# Designing a nanobody against Spr

Our target is the probable endopeptidase Spr from Gammaproteobacteria.

Target sequence: MRLRHLIAVALLLVLAGCSSHRAPPPSGKLSDPIYVLAQLKEQHRTWHGAPYRYGGMSRSGVDCSGFVLLTFQDRFNINLPRTTRQQANIGSPVSRTELMPGDLVFFKTGRGENGLHVGIYDADGNFLHASTSKGVMTSSLDSPYWKSAYWQSRRL

Starting nanobody, numbered sequentially: QVQLVESGGGLVQAGGSLRLSCAASGYTLSNYDIGWFRQAPGKEREGVAAMLSLNGGTLYADSVKGRFTISRDKGKNTVYLQMDSLKPEDTATYYCAAFSNSPGEKLVDHWGQGTQVTVSS

This is the structural model for those sequences.
Amino acid sequence: MRLRHLIAVALLLVLAGCSSHRAPPPSGKLSDPIYVLAQLKEQHRTWHGAPYRYGGMSRSGVDCSGFVLLTFQDRFNINLPRTTRQQANIGSPVSRTELMPGDLVFFKTGRGENGLHVGIYDADGNFLHASTSKGVMTSSLDSPYWKSAYWQSRRL
Amino acid sequence: QVQLVESGGGLVQAGGSLRLSCAASGYTLSNYDIGWFRQAPGKEREGVAAMLSLNGGTLYADSVKGRFTISRDKGKNTVYLQMDSLKPEDTATYYCAAFSNSPGEKLVDHWGQGTQVTVSS
């Protein structure tokens, strides 16, 4: 009886410890998830149809990390590093089940910028990104392609 | 033309309740993400709650979580914000907004005129 209670207490402490390692809440302008969602919808509308261009930094052509950089700069006044690999190392890790609007989602696609890809989590399993094939668009994390390519997520 | 109309605001004592309504004409609200926002004098507009069209998920500001509930009545093309345990700091003009999930759609973000909520101590 008491040994099982000690094991149960130890298991609860381990679970509580694991919970304390969850990603911190977003900060600054990112701390309002409804506002972030609204800004990402406006960003998508403004950038709709913008084609993909490796190294691009404008609505006439933009790559995945360039689009993320410009979005965070223009909508949230946050400066991000230029490349997908650099962006993959900033902020705090966040699990796929804890995603909030504005979290960065990263993929190993074997295409684009050294086989890496980045987008911005929107809502409902969707993310906003500059697709190598279709330009700026929303895609689903639950689609077979993006699900299989998924690597990690970061919260700023 | 698409129109959003907020209603249900008013003066209420602290600890009281109000239910705000966001009614739409010209389109079906269930096809849009719906957000409730508020703005107090001299402050920036802030998000309060959102209802997501794709999965029916909800988001809440931390300051209202557990006190406010967003819901919808598909039969009336209306989204509600039930506000319980109201505090003086909830005093603001409340707006609803509809956001399109369709890429390339010209008609996207629509805001209502707002409804005043005043919570007295």

Every structure and binding effect here is computed rather than measured, and may be mistaken.

## Trial 1

We begin with two binder edits, Leu59Tyr and Val108Pro, and the pair badly underperforms in silico. In CDR2, Tyr59 keeps leucine's contact with target Ile34 and adds Leu37 and Pro101. In CDR3, Pro108 loses valine's hold on target Arg45. Either edit could be responsible, and the starting design remains our incumbent.

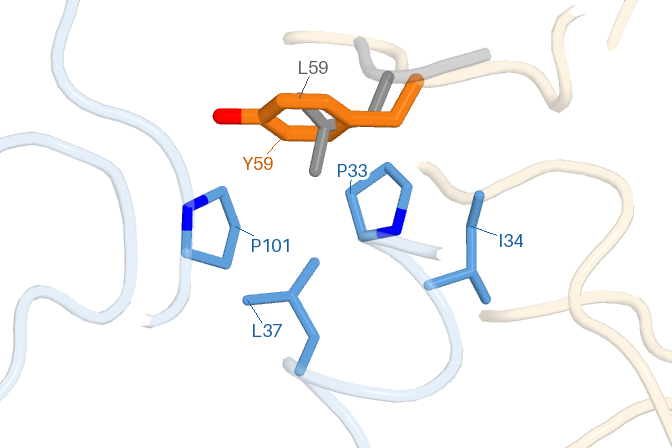
Leu59Tyr beside target Ile34, Leu37 and Pro101, with the old side chain gray, the new one orange and the target blue. The close-ups each come from a single predicted structure, whose polar contacts are dashed; a bond that most other predictions lack is treated as absent in the text.

## Trial 2

Leu54Arg, Lys106Asp and Asp109Tyr give a poorer predicted binder. Asp106 forms a salt bridge to target Arg45, which lysine only brushed. But Arg54 gives up leucine's packing against target Asp124, Tyr109 makes only glancing contacts, and binder Pro103 slips off target His44. Those losses may outweigh the bridge.

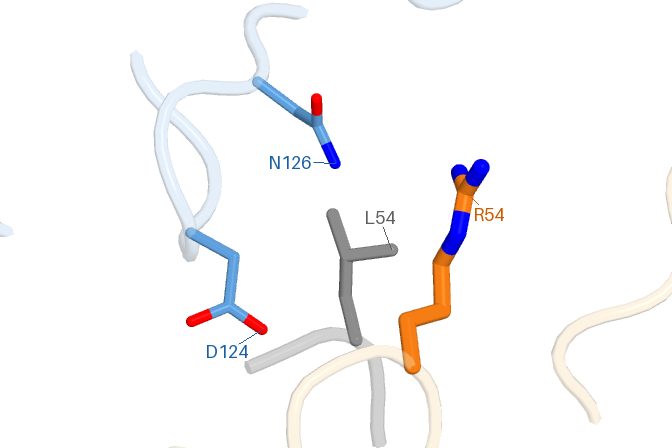
Leu54Arg near target Asp124 and Asn126.

## Trial 3

With Leu52Gly and Leu59Phe, we come out far behind in the prediction. The model cannot place this binder reliably, so we have no new contacts to read. Leu52 had rested against target Ala123 and Asp124, and glycine plausibly removes that support.

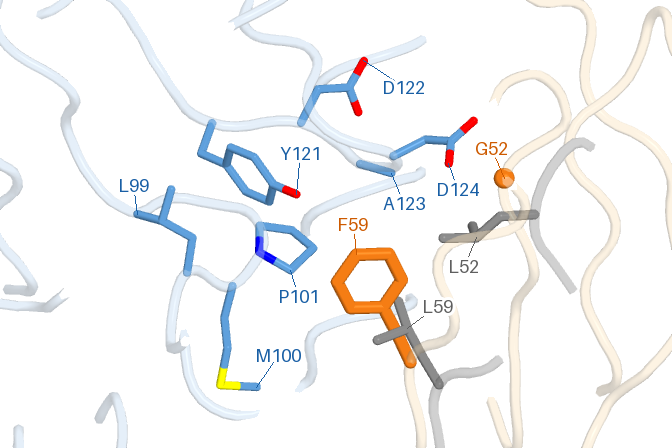
Leu52Gly and Leu59Phe near target Pro101, Ala123 and Asp124.

## Trial 4

Asn55Ser with Phe99Leu outperforms the incumbent in silico and replaces it. Asn55 had a backbone hydrogen bond to target Asp124; Ser55 bonds through its hydroxyl, a natural partner for a carboxylate. In CDR3, Leu99 keeps phenylalanine's contact with target Ala38, though here not Lys41. Either smaller side chain may fit more comfortably.

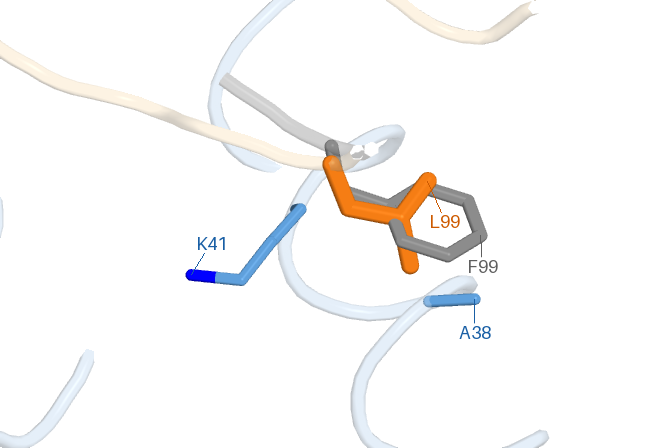
Phe99Leu beside target Ala38 and Lys41, with the old binder laid onto the new pose.

## Trial 5

Together, Leu52Phe, Leu99Ala and Leu107Gln are predicted to be severely damaging. Phe52 extends to target Leu37, Ala99 trades target Ala38 for Lys41, and Gln107 adds target Arg45 to its Lys41 contact. Notice that the binder also shifts, so these extra contacts may reflect a less comfortable seat.

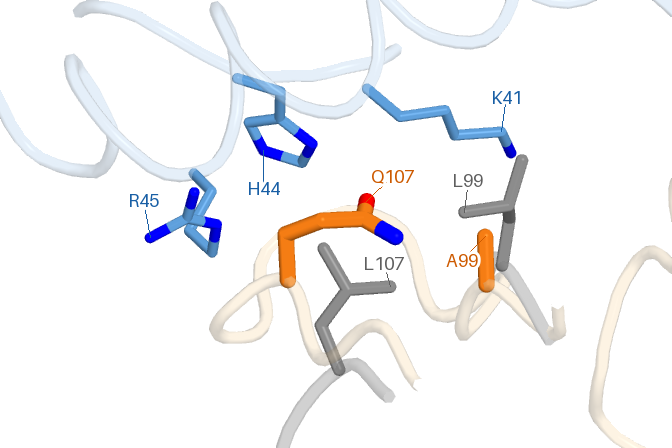
Leu99Ala and Leu107Gln near target Lys41, His44 and Arg45, with the old binder laid onto the new pose.

## Trial 6

Next come Ser100Pro and Gly104Thr, which make a better predicted binder and our new incumbent. Thr104 lies against target His48, where glycine had no lasting contact. Pro100, like serine, only skims the target, but the backbones of binder Pro103 and Glu105 now hydrogen-bond to target Arg45. Both edits restrict backbone freedom, which may help shape CDR3 to this helix.

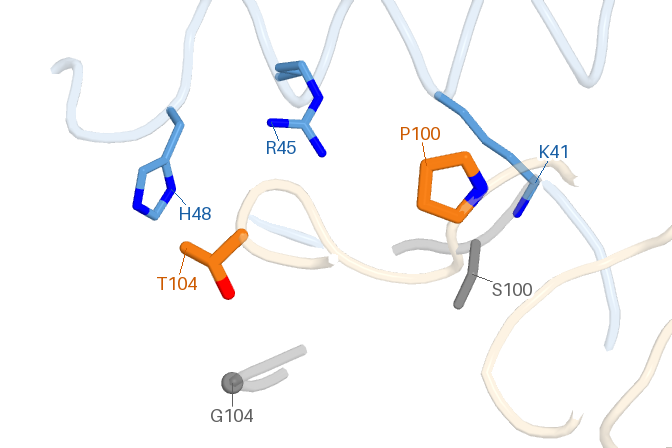
Ser100Pro and Gly104Thr near target Lys41, Arg45 and His48, with the old binder laid onto the new pose.

## Trial 7

Asp33Val and Gly57Lys come out behind in the prediction. Asp33, in CDR1, had a salt bridge to target Lys41, which valine cannot make. Binder Leu99 and Asn101 lose Lys41 too, and Ser55 loses its bond to target Asp124. Lys57 merely grazes Asp124, apparently too little to compensate.

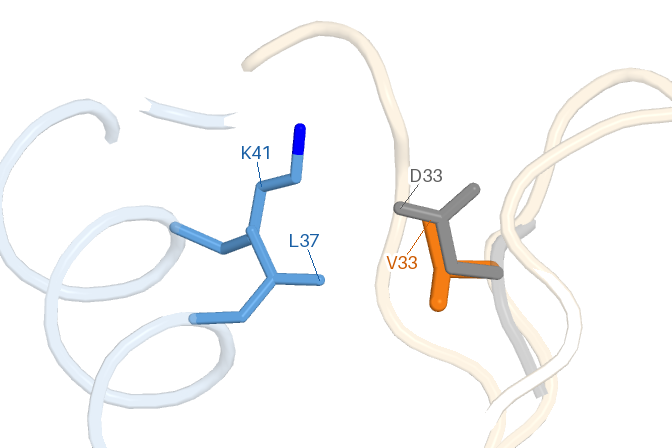
Asp33Val beside target Leu37 and Lys41.

## Trial 8

The combination of Asp33Met and Leu52Phe underperforms in silico. Both new side chains reach target Leu37, but the salt bridge disappears, and again binder Leu99 and Asn101 let go of target Lys41. We can infer that Asp33 helps position that lysine for its other partners.

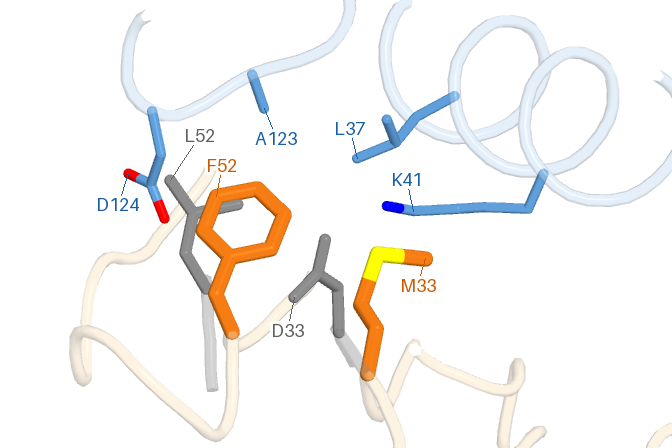
Asp33Met and Leu52Phe among target Leu37, Lys41, Ala123 and Asp124.

## Trial 9

Asp33Glu and Leu107Phe are predicted to be damaging. Glutamate preserves the bridge to target Lys41, but sits near target Asp122 as well as Asp124, which may add repulsion. Phe107 only brushes target Arg45, where leucine had been nestled, and CDR3's backbone bonds to that arginine vanish. Keeping the charge does not rescue this pair.

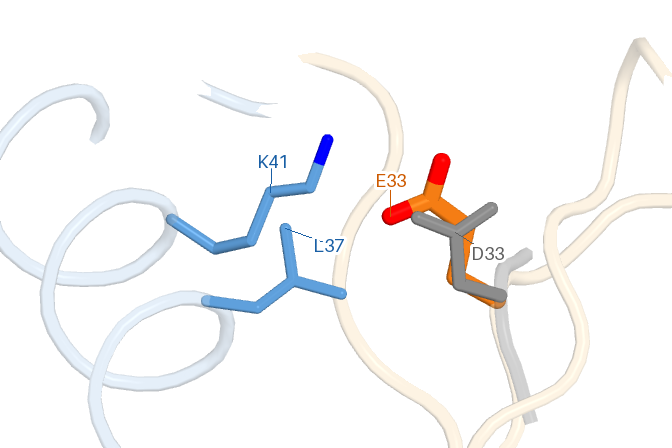
Asp33Glu beside target Leu37 and Lys41.

## Trial 10

Leu54Ser and Leu59Gln yield a poorer predicted binder. Ser54 hydrogen-bonds to target Asp124, which leucine by now hardly reached. Gln59 keeps target Pro101 but loses Ile34, and CDR3 loosens its grip on target Arg45. A polar amide is probably ill suited to the hydrophobic patch around Ile34.

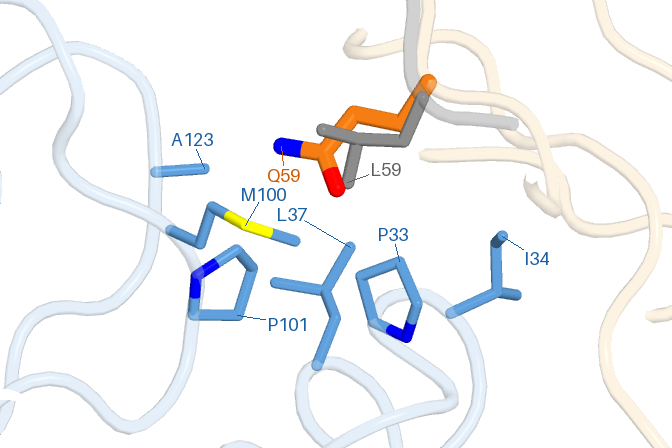
Leu59Gln near target Ile34, Leu37 and Pro101.

## Trial 11

Now we try Leu99Pro, Ser102Val and Pro103Phe, which come out far behind in the prediction. Val102 gains packing on target His44 and Arg45. However, Pro99 loses target Ala38, and Phe103 abandons proline's contacts with target His44, Arg45 and His48. The binder moves, suggesting that relocating a proline has reshaped the loop.

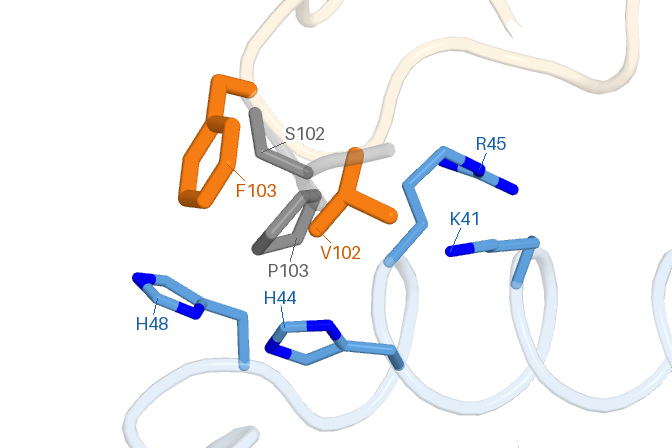
Ser102Val and Pro103Phe near target Lys41, His44, Arg45 and His48.

## Trial 12

Leu54Lys, Lys106Asp and Val108Ser are predicted to be advantageous, and we carry all three forward. Lys54 turns leucine's faint contact with target Asp124 into packing and hydrogen bonds involving the backbones. Asp106, where lysine was idle, bridges to target Arg45 despite the nearby target Glu42. Ser108, like valine in the incumbent, makes no lasting contact. Binder Leu107 gains a backbone bond to Glu42, while Thr104 leaves target His48.

Remember that the same Asp106 bridge appeared in trial 2, so its value presumably depends on the accompanying edits.

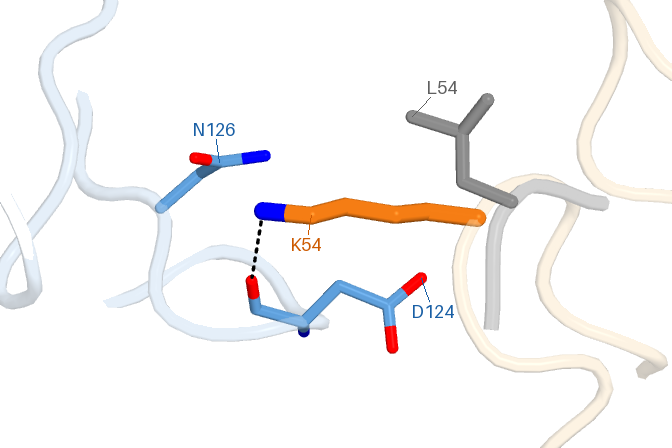
Leu54Lys beside target Asp124 and Asn126.

## Trial 13

Ala50Glu, Leu59Trp and Glu105Tyr make a much poorer predicted binder, with no trustworthy placement on the target. Ala50 and Leu59 both sat against target Ile34, whereas Glu105 was peripheral. Crowding a charge and a large ring onto that hydrophobic patch is a plausible cause.

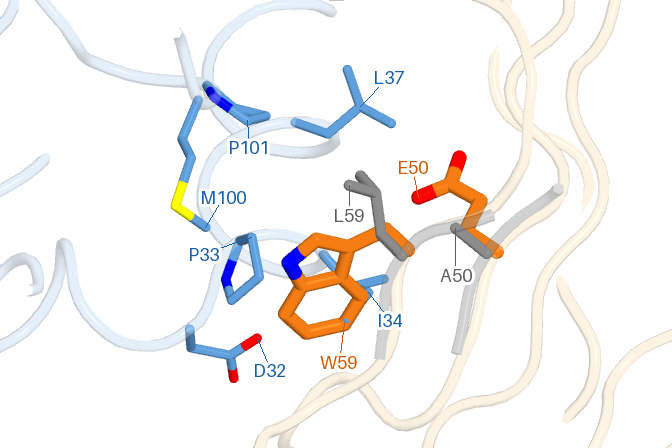
Ala50Glu and Leu59Trp near target Asp32, Ile34 and Pro101, with the variant laid onto the earlier design's pose.

## Trial 14

With Lys54Leu, Pro103Val and Glu105Gly, the design underperforms in silico. Val103 keeps target His44 and His48 and adds Arg45, while Gly105 sheds only faint contacts. Leu54 loses all of lysine's interactions with target Asp124, and Ser55's backbone bond there goes too. That suggests a role for Lys54, without isolating it.

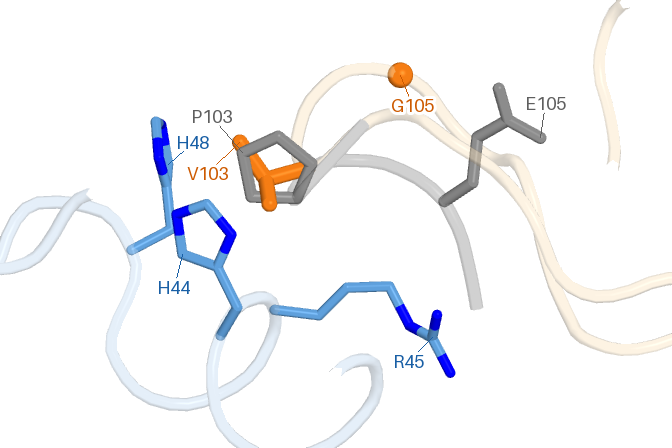
Pro103Val and Glu105Gly near target His44, Arg45 and His48.

## Trial 15

Asn101Asp and Pro103Val come out behind in the prediction. Asp101 converts a hydrogen bond with target Lys41 into a salt bridge, and Val103 again adds target Arg45, though binder Leu107 loses target Ala38. The contacts do not clearly explain this result; proline's rigidity may matter more than valine's reach.

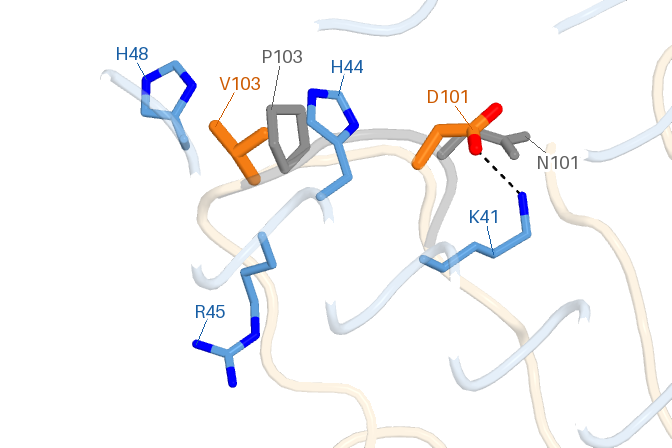
Asn101Asp and Pro103Val near target Lys41, His44, Arg45 and His48.

## What this target wants

The best design comes from trial 12 and is a far better predicted binder than the start, with a confidently modelled interface. It carries Leu54Lys, Asn55Ser, Phe99Leu, Ser100Pro, Gly104Thr, Lys106Asp and Val108Ser.

Final sequence: QVQLVESGGGLVQAGGSLRLSCAASGYTLSNYDIGWFRQAPGKEREGVAAMLSKSGGTLYADSVKGRFTISRDKGKNTVYLQMDSLKPEDTATYYCAALPNSPTEDLSDHWGQGTQVTVSS

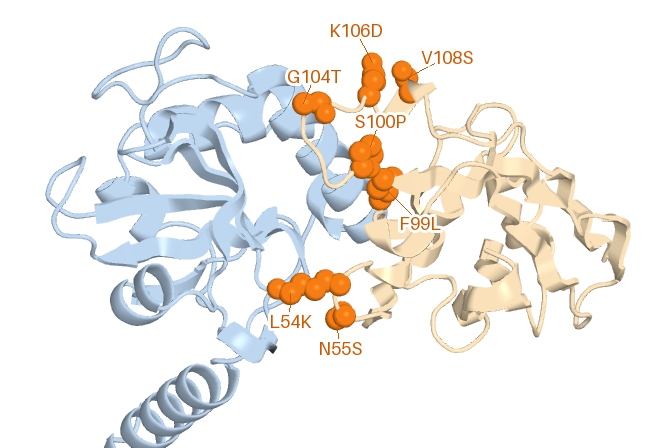
The whole final complex, with the target pale blue, the binder pale orange and side chains that differ from the start as orange spheres.

Because edits always came in groups, our advice for any single position is an inference. Around target Ile34, the predictions favor retaining the binder's hydrophobic cover of framework Phe37, small Ala50 and aliphatic Leu59, with Gly47's backbone bonding to target Asp32. At target Ala123 and Asp124, they favor Leu52 for packing, and Lys54 and Ser55 for hydrogen bonds.

Along the target helix, they favor the short acid Asp33 and neutral Asn101 at target Lys41, and Asp106 at target Arg45. Binder Leu99 and Leu107 supply medium-sized hydrophobic packing, and Pro103 meets target His44 and His48, in a loop perhaps steadied by Pro100 and Thr104.

The predictions argue against aromatic or polar replacements for Leu59, a charge at binder position 50, changing Asp33 or Pro103, resizing Leu52, and alanine or proline in place of Leu99. Above all, they favor preserving this shared fit, since several variants gain a contact and still fall behind.